Biochemist: The target is a histidine kinase from Actinomycetota, possibly a single domain of it, and the binder is a 63-residue minibinder.
Target sequence: MLTDRGLDAAVSGLAERCPVPVAVDIDVDPRPPGAIETAAYYVVAESLTNVGKHAGARSAAVEIHRDGPQLSIEVRDDGHGGASRTPGSGLEGLAQRVEALDGSLTIASPPGGPTIVRAELPCAS
Starting binder sequence: SREERFYREVAEALGREIEKIKDEEGAEAFLRHVEENFPPKVRERNRPYIEEAERLLEELRRR

Folding the sequences together gives this model.
């Protein structure tokens, strides 16, 4: 799926399976390197899983954009917050994967919400 | 820019959470979240909020 059709198709599939409405905005041309695409996919997949399981949200948004040598991935929801990268959590594993690619992961999820997960990944132009 | 919107949204969320801090536990939870979940560059961009929470925690501890 990902290797043949890129992030747009893969992320749209994830959004369709999410139990709340998800707005998707993806502009990743030229296509990122495969390892970067895979990491971006996992950021969205894990974040939307958390929306479905934990957030109490009514809606979410996914934005993936390439800006020169950087790819940004942002998943927002209007839920009750409280997400964190605790040991053993899916978000901790995600942060480690992103950081191994010299990227960064921010989780802004104060109690009461919202939750914003943003990853920045280097992708050489 | 989307990056500017992101930082604006984060700042607005932090500002709202600071206003909700009523005791040491709340101030500590705020600071712990930022320390654990914000990369250094994001923490630097939000330094004023972090410093305000630190000042508030110090004040609350003196009570």
């Amino acid at each position: 799926m990902l290797t043949d059709r890129g992030l747009d198709a893969a992320v749209s599939g994830l959004a369709e399976r999410c139990p709340v409405p998800v707005a998707v905005d993806i502009d990743v041309d030229p296509r990122p390197p495969g390892a970067i695409e895979t990491a971006a996919y996992y950021v969205v997949a894990e974040s939307l899983t958390n929306v479905g399981k934990h957030a109490g949200a009514r809606s979410a948004a996914v934005e993936i954009h390439r800006d020169g040598p950087q790819l940004s991935i942002e998943v927002r929801d209007d839920g009750h917050g409280g997400a964190s990268r605790t040991p053993g959590s899916g978000l901790e594993g995600l942060a480690q994967r992103v950081e191994a690619l010299d990227g960064s992961l921010t989780i802004a999820s104060p109690p009461g919400g919202p939750t914003i997960v943003r990853a920045e990944l280097p992708c050489a132009s | 820019s989307r990056e500017e919107r992101f930082y604006r949204e984060v700042a607005e969320a932090l500002g709202r959470e600071i206003e909700k801090i009523k005791d040491e536990e709340g101030a500590e939870a705020f600071l712990r979240h930022v320390e654990e979940n914000f990369p250094p560059k994001v923490r630097e961009r939000n330094r004023p909020y972090i410093e305000e929470a630190e000042r508030l925690l110090e004040e609350l501890r003196r009570r």
Every structure and every binding outcome we discuss is computed by a model, not measured at the bench. Let me begin with helix 3 of the binder, at position 41. I'd be much obliged if you could tell me whether Lys41Val improves the affinity of this binder for the target.

Structural biologist: No, predicted affinity drops, so the starting design remains the best design so far. Lys41 has no steady contact with the target before the change, and with Val41 the model finds no dependable placement for the binder at all. The contacts therefore don't explain the loss. What the mutation certainly removes is a positive charge.

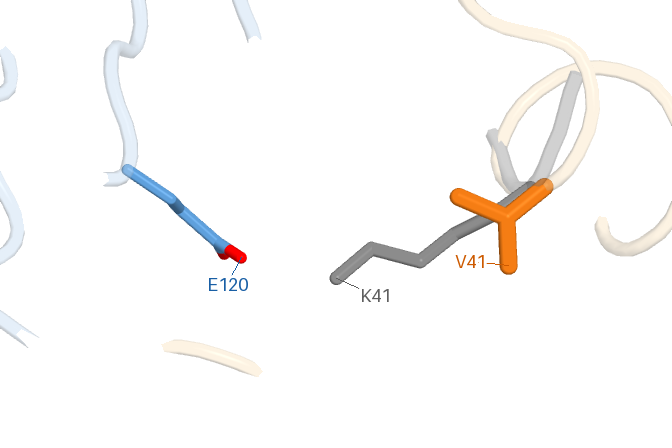
Close-up of Lys41Val with the target's Glu120, showing the old side chain in gray, the new one in orange and the target in blue. Only one of the repeated predictions is pictured each time, with dashes for its possible hydrogen bonds; only those that persist from model to model count as bonds in the text.

Biochemist: Now helix 2 of the binder, where Glu36 sits. Is the Glu36Gln variant a stronger or weaker binder than the best design so far?

Structural biologist: Neither; it is predicted to be about on par, and the mutation is not carried forward. Glu36 makes only slight contact with the target's Ser84 and Arg85. Gln36 does more: its side chain hydrogen-bonds to the backbone of Arg85 and rests against that residue. Elsewhere, the binder's Glu9 is no longer close to the target's Glu74, a pairing of like charges. Neither change shows up as a predicted gain, and the contacts don't say why.

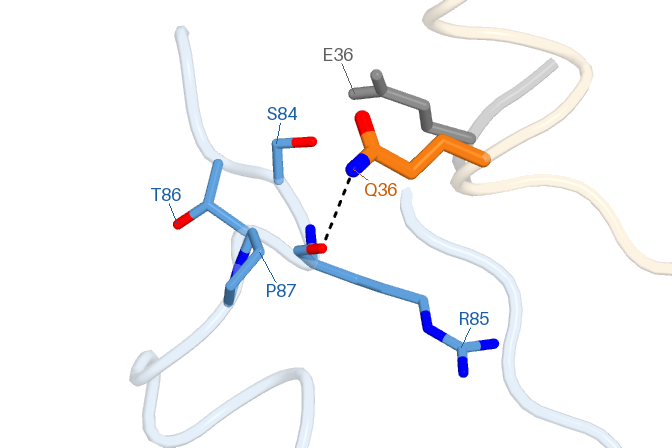
Close-up of Glu36Gln with the target's Ser84, Arg85, Thr86 and Pro87.

Biochemist: Say we engineered three mutations into the binder together: Arg2His at the start of helix 1, Pro39Ala in the loop between helices 2 and 3, and Arg63Gln at the very end of the chain. Gain, loss, or no real change in binding?

Structural biologist: A gain, by prediction, and this triple mutant becomes the best design so far. Arg2 forms a salt bridge with the target's Asp25, and it hydrogen-bonds to and packs against His65. His2 keeps only the packing on His65. Pro39 packs on Ser104, Leu105 and Thr106 of the target, whereas Ala39 hydrogen-bonds through its own backbone to Leu105 and Thr106. Proline has no backbone N-H to offer, so the swap may free the loop to pair this way. Position 63 has no steady contact before or after. Since the three arrive together, none can be given the credit alone.

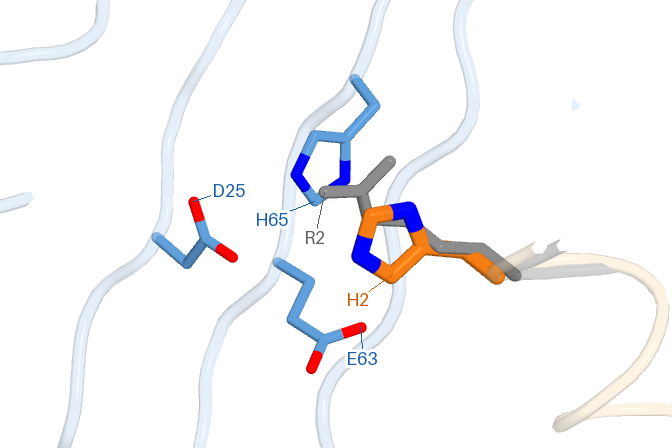
Close-up of Arg2His with the target's Asp25, Glu63 and His65.

Biochemist: In a hypothetical where the best design so far acquires Glu3Val in helix 1, Glu36Asp in helix 2 and Phe38Tyr in the loop, which direction would binding move?

Structural biologist: Downward, most likely, according to the model, so all three are left out. Glu3 lies near the target's Glu120, an unfavorable pairing of like charges, and Val3 merely grazes Arg118. Asp36 touches Arg85 as lightly as Glu36 does. Tyr38 still packs on Thr106 and Ala108, just like Phe38. The visible losses are at neighboring binder residues: His33 gives up its hydrogen bond to the backbone of Ile107, and Asn37 its packing on Ile107. Which mutation causes this can't be told from the trio.

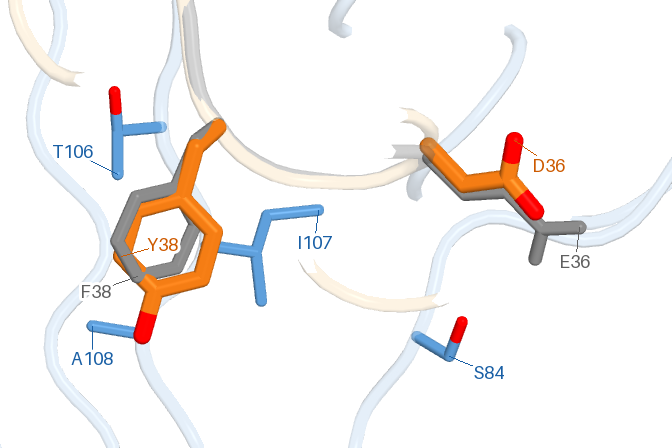
Close-up of Phe38Tyr and Glu36Asp with the target's Ser84, Thr106, Ile107 and Ala108.

Biochemist: Next comes another trio: Arg5Gln and Arg16His, both in helix 1, with Phe38Ile in the loop. I'd be much obliged if you could tell me whether it improves the affinity of this binder for the target.

Structural biologist: No, predicted affinity falls sharply, and the best design so far is unchanged. Arg5 makes salt bridges with the target's Glu63 and Glu74, though it also sits near Arg76, a like charge. Arg16 only skims Gly113 and Pro114, while Phe38 packs on Thr106 and Ala108. With all three replaced, the model can't place the binder reliably. Glutamine is uncharged and can't form Arg5's salt bridges, which may contribute, but the trio doesn't separate that from the other two changes.

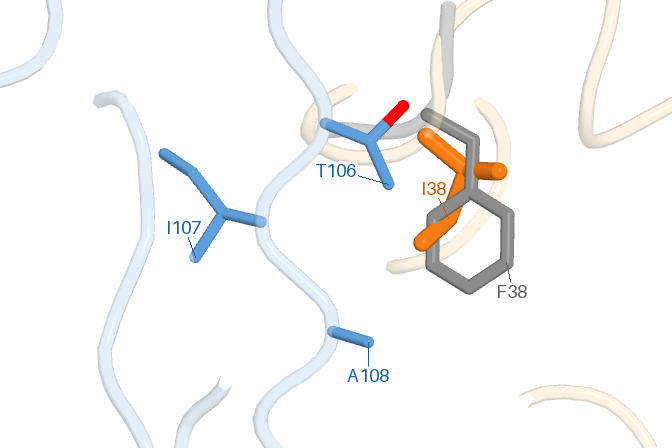
Close-up of Phe38Ile, laid onto the earlier design's pose, with the target's Thr106, Ile107 and Ala108.

Biochemist: Back to helix 2, with a single change at position 33. Is the His33Tyr variant a stronger or weaker binder than the best design so far?

Structural biologist: Stronger, the model predicts, and Tyr33 is carried forward. The side chain of His33 hydrogen-bonds to the backbone of the target's Ile107. Tyr33 keeps that bond, adds others to the backbone of Ala83 and Ser109, and packs on Ser84. A likely reason is that tyrosine is larger and still polar at its tip, so it can fill space and hydrogen-bond at once.

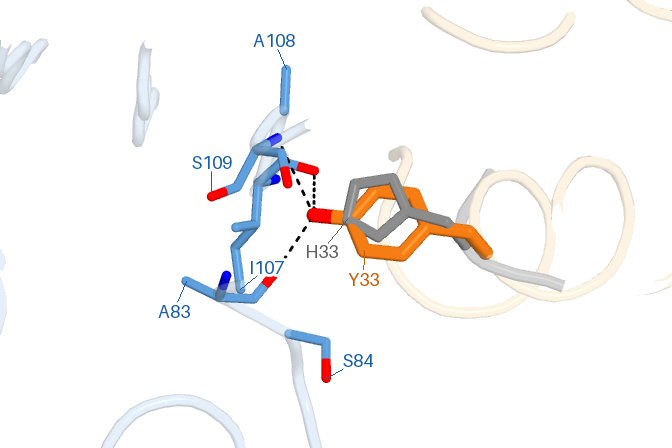
Close-up of His33Tyr with the target's Ala83, Ser84, Ile107, Ala108 and Ser109.

Biochemist: Say we engineered Ala39Ser into the binder's loop. Gain, loss, or no real change in binding?

Structural biologist: A loss, and a large one by prediction, so Ala39 stays. Ala39 uses its backbone to hydrogen-bond to the target's Thr106. With Ser39, no trustworthy pose emerges. The contacts don't account for so steep a fall, since serine has the same backbone and adds only a small hydroxyl group.

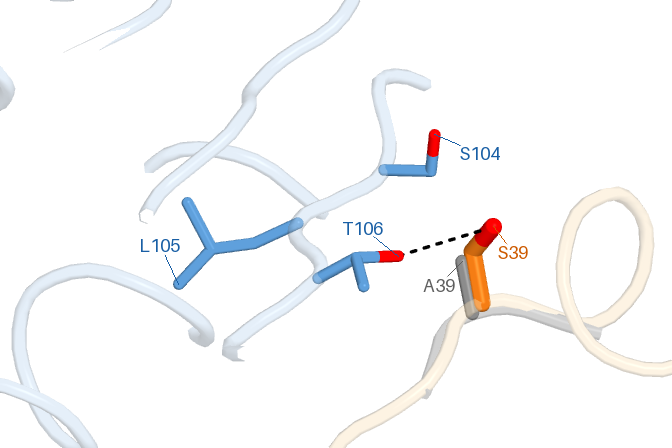
Close-up of Ala39Ser with the target's Ser104, Leu105 and Thr106.

Biochemist: In a hypothetical where the best design so far acquires His2Glu in helix 1, Tyr33Phe in helix 2 and Ala39Ser in the loop, which direction would binding move?

Structural biologist: Steeply downward, most likely, in the model's estimate, and nothing is adopted. His2 hydrogen-bonds to the target's Glu63 and packs on His65. Tyr33 bonds to the backbone of Ala83, Ile107 and Ser109, and Ala39 pairs with Thr106. None of these contacts can be relied on in the triple mutant, whose pose is unresolved. Ala39Ser alone is already predicted to be very damaging, so it could account for the result. Phenylalanine lacks tyrosine's hydroxyl, and Glu2 would bring a negative charge toward Glu63, but neither effect is isolated here.

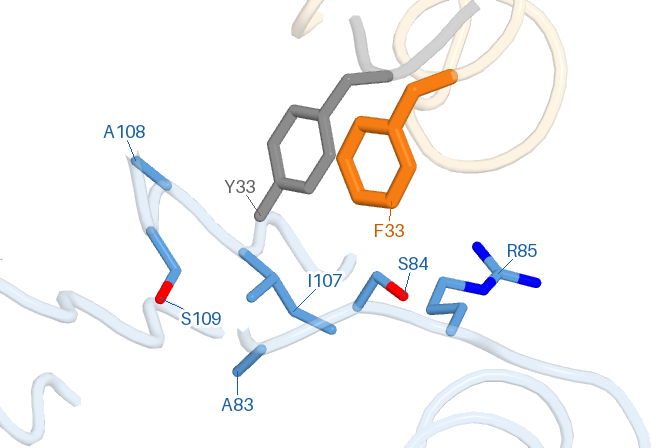
Close-up of Tyr33Phe, laid onto the earlier design's pose, with the target's Ala83, Ser84, Arg85, Ile107, Ala108 and Ser109.

Biochemist: Position 38 again, this time alone and with a bigger aromatic ring. I'd be much obliged if you could tell me whether Phe38Trp improves the affinity of this binder for the target.

Structural biologist: No, predicted affinity drops a long way, and Phe38 is retained. Phe38 packs on the target's Thr106 and Ala108, while the Trp38 mutant has no clear pose. Tryptophan is aromatic too, so the likely trouble is its bulk.

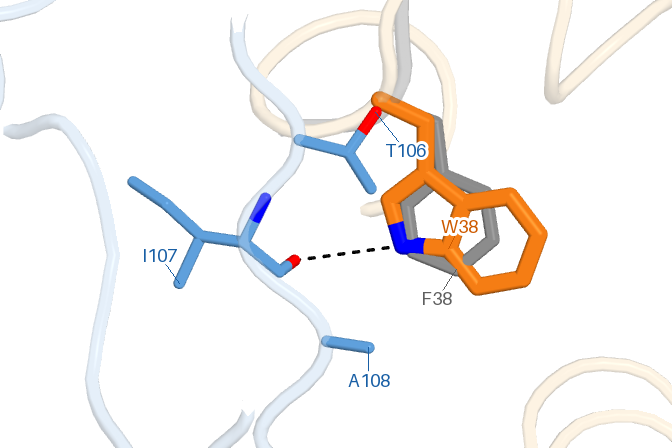
Close-up of Phe38Trp with the target's Thr106, Ile107 and Ala108.

Biochemist: Now one mutation in each helix: Lys20Leu in helix 1, Asn37Gln in helix 2 and Val42Ser in helix 3. Is this variant a stronger or weaker binder than the best design so far?

Structural biologist: Much weaker, by prediction, so the best design so far stands. Lys20 barely reaches the target's Pro111. Asn37 does far more: it packs on Ser84 and Ile107, its side chain hydrogen-bonds to the backbone of Arg85, and its own backbone pairs with that of Ile107. Val42 packs on Thr106. The model gives the triple mutant no firm placement. Asn37 has the most contacts to lose, but the trio can't show whether it is to blame.

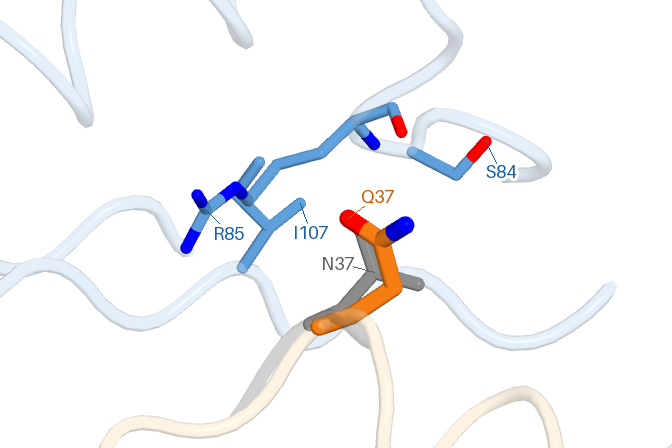
Close-up of Asn37Gln, laid onto the earlier design's pose, with the target's Ser84, Arg85 and Ile107.

Biochemist: Say we engineered Phe6Ile into helix 1 of the binder. Gain, loss, or no real change in binding?

Structural biologist: A loss, predicted to be large, and Phe6 is kept. Its ring packs on the target's Thr106, Ile116 and Arg118, and the Ile6 mutant yields no settled pose. Isoleucine is also hydrophobic, so greasiness alone seems not to be enough; the flat aromatic ring probably matters.

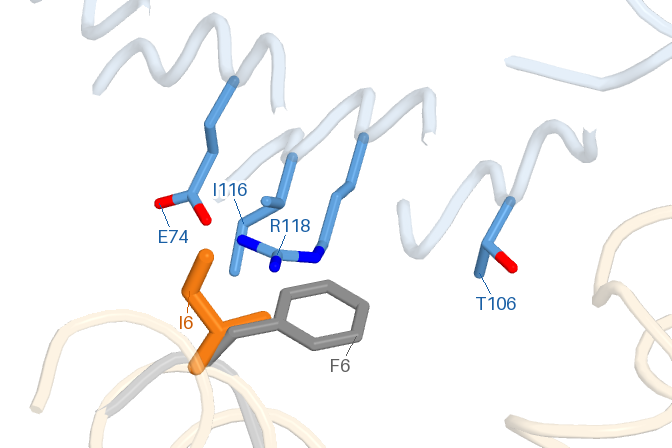
Close-up of Phe6Ile, laid onto the earlier design's pose, with the target's Glu74, Thr106, Ile116 and Arg118.

Biochemist: In a hypothetical where the best design so far acquires Phe38Leu, which direction would binding move?

Structural biologist: Far downward, most likely, on the model's reckoning, so the mutation is dropped. Here there are contacts to compare. Phe38 packs on the target's Thr106 and Ala108, but Leu38 only brushes Thr106 and Ile107. The binder's Ala13 gains packing on Pro110, which evidently doesn't compensate. Leucine is smaller and lacks the ring, which would explain the thinner contact.

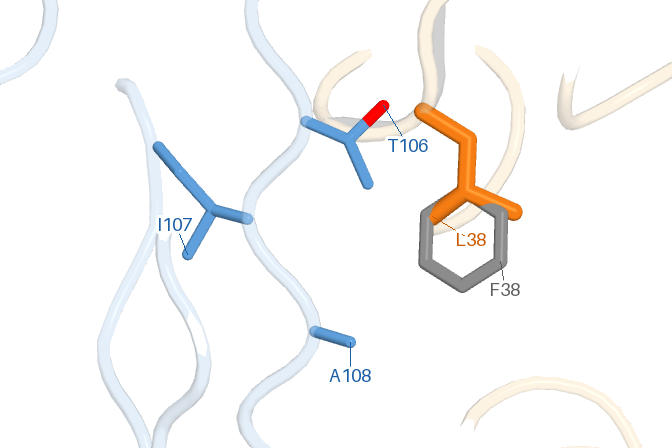
Close-up of Phe38Leu with the target's Thr106, Ile107 and Ala108.

Biochemist: Turning to the arginine in helix 1, with nothing else altered, I'd be much obliged if you could tell me whether Arg5Ala improves the affinity of this binder for the target.

Structural biologist: No, predicted affinity drops heavily, and Arg5 remains. It bridges the target's Glu63 and Glu74 despite the nearby Arg76. Alanine has no charge to offer those two acids, which is the probable reason the model loses the pose.

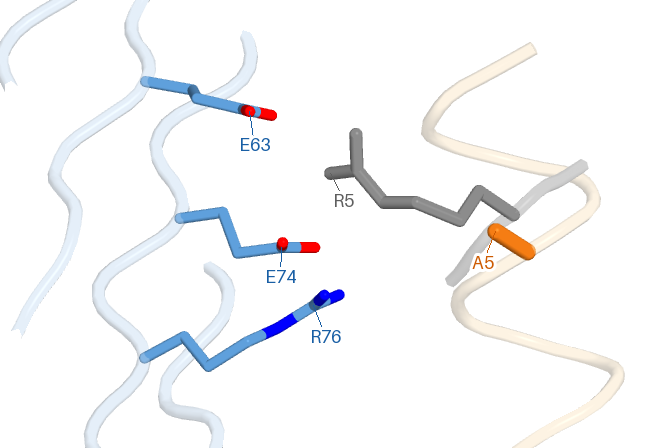
Close-up of Arg5Ala with the target's Glu63, Glu74 and Arg76.

Biochemist: And a small, branched side chain in the loop: is the Phe38Val variant a stronger or weaker binder than the best design so far?

Structural biologist: Weaker by a wide margin, the model predicts, so the loop keeps its phenylalanine. The packing of Phe38 on the target's Thr106 and Ala108 has no reliable replacement, because the Val38 mutant has no well-defined pose. Valine is probably too small to cover the same surface.

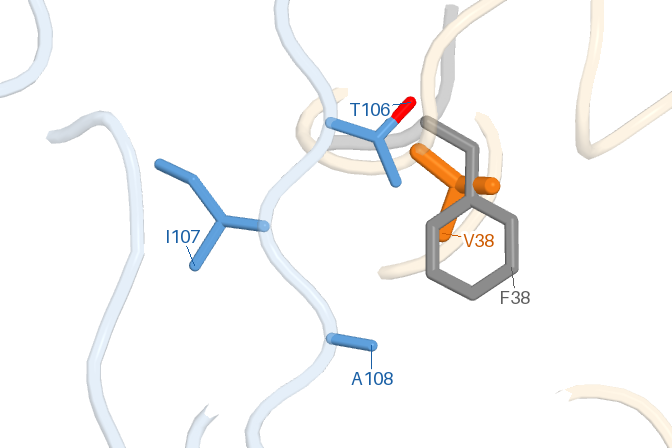
Close-up of Phe38Val, laid onto the earlier design's pose, with the target's Thr106, Ile107 and Ala108.

Biochemist: Say we engineered Ala39Lys into the same loop, putting a long, charged side chain next door. Gain, loss, or no real change in binding?

Structural biologist: A severe loss, as modelled, and Ala39 holds its place. Its backbone hydrogen bond to the target's Thr106 is no longer seen in any dependable pose. Lysine's length and charge may be hard to accommodate here, though the contacts don't show where it would clash.

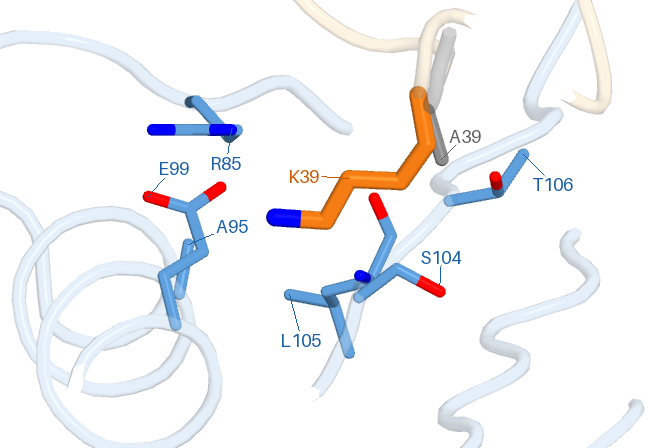
Close-up of Ala39Lys, laid onto the earlier design's pose, with the target's Arg85, Ala95, Glu99, Ser104, Leu105 and Thr106.

Biochemist: In a hypothetical where the best design so far acquires Arg5Ser, small but polar, which direction would binding move?

Structural biologist: Sharply downward, most likely, by the model's prediction, so Arg5 is kept. Serine is polar but uncharged, and it can't replace the salt bridges to the target's Glu63 and Glu74. Again no sound pose results. Polarity without charge appears to be insufficient.

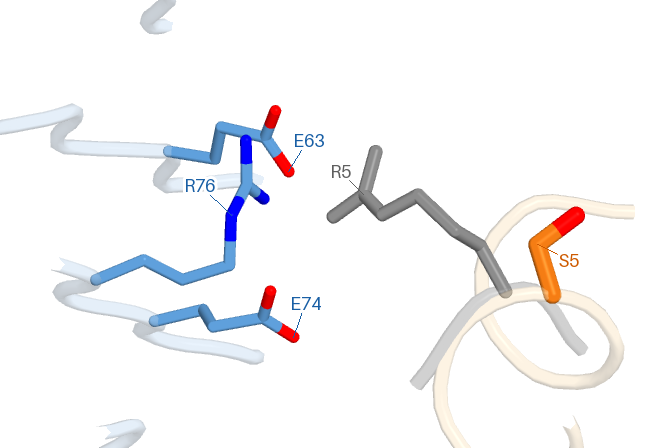
Close-up of Arg5Ser, laid onto the earlier design's pose, with the target's Glu63, Glu74 and Arg76.

Biochemist: Farther along helix 1 is a small residue, Ala13. I'd be much obliged if you could tell me whether Ala13Met improves the affinity of this binder for the target.

Structural biologist: Yes, predicted affinity improves, and Met13 joins the best design so far. Ala13 hardly meets the target's Pro110, whereas Met13 packs on Pro110, Pro114 and Ile116. The longer hydrophobic side chain likely covers a nonpolar patch that alanine is too short to reach.

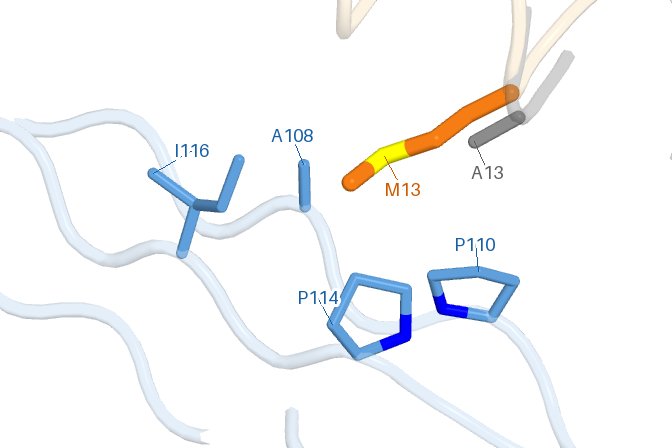
Close-up of Ala13Met with the target's Ala108, Pro110, Pro114 and Ile116.

Biochemist: Three more hydrophobic changes, all in helix 1: Val10Ile, Met13Ile and Glu17Met. Is this variant a stronger or weaker binder than the best design so far?

Structural biologist: Neither; it is predicted to be about level, so it isn't adopted. Ile10 touches the target's Ala108 as faintly as Val10 does. Ile13 packs on Pro110, Pro114 and Ile116, as Met13 does, and Met17 packs on Pro110, as Glu17 does. The binder's Glu9 gains packing on Ile116 but loses its salt bridge with Arg76. That exchange may be why the balance hardly moves.

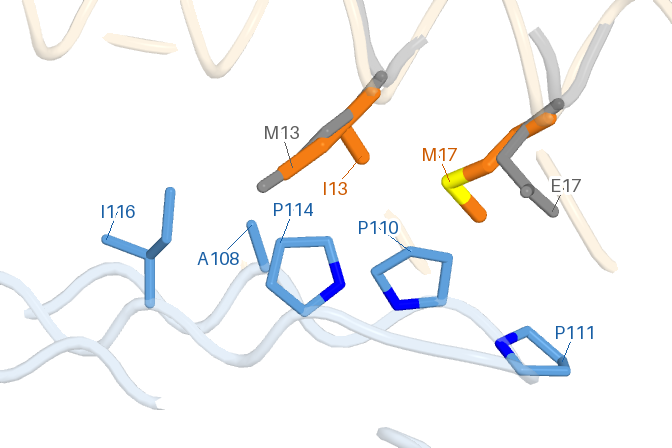
Close-up of Met13Ile and Glu17Met with the target's Ala108, Pro110, Pro111, Pro114 and Ile116.

Biochemist: Which design is the overall best, then?

Structural biologist: The one carrying Arg2His, Ala13Met, His33Tyr, Pro39Ala and Arg63Gln, which is predicted to bind far better than the starting design.
Final binder sequence: SHEERFYREVAEMLGREIEKIKDEEGAEAFLRYVEENFAPKVRERNRPYIEEAERLLEELRRQ

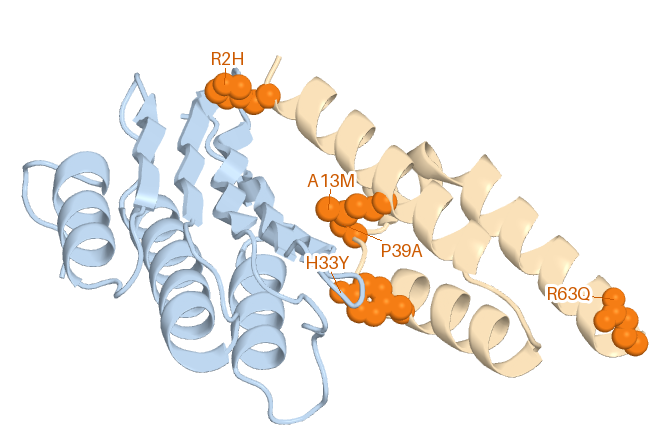
The whole final complex, with the target in pale blue, the binder in pale orange and the side chains that differ from the start as orange spheres.

Biochemist: What does this target want from a binder?

Structural biologist: The predictions favor a few demanding positions. Position 5 wants arginine, whose positive charge answers the target's Glu63 and Glu74. Alanine and serine each fail there alone, and glutamine fails in a trio. Lysine is untested.

Positions 6 and 38 want phenylalanine, packed around Thr106. Isoleucine fails at 6. At 38, tryptophan, leucine and valine each fail alone, while isoleucine and tyrosine appear only in losing trios. The advice is to avoid trimming or enlarging that ring.

Position 39 favors alanine, with its backbone paired to Thr106. Serine and lysine are both very costly, and alanine's advantage over proline comes from a trio, so it is less certain. Position 33 favors tyrosine over histidine, for its hydrogen bonds to the target's backbone. Position 13 favors a sizeable hydrophobic side chain against Pro110, Pro114 and Ile116; methionine beats alanine, and isoleucine holds level in company.

Asn37 and Val42 are best left alone, although their replacements were only modelled together. Lys41 is also worth keeping: valine is worse there, and in the final model the lysine forms a salt bridge with Glu120. Position 36 looks more forgiving, since glutamine changes little. Histidine at position 2 belongs to a winning trio and glutamate to a losing one, so its own contribution remains open.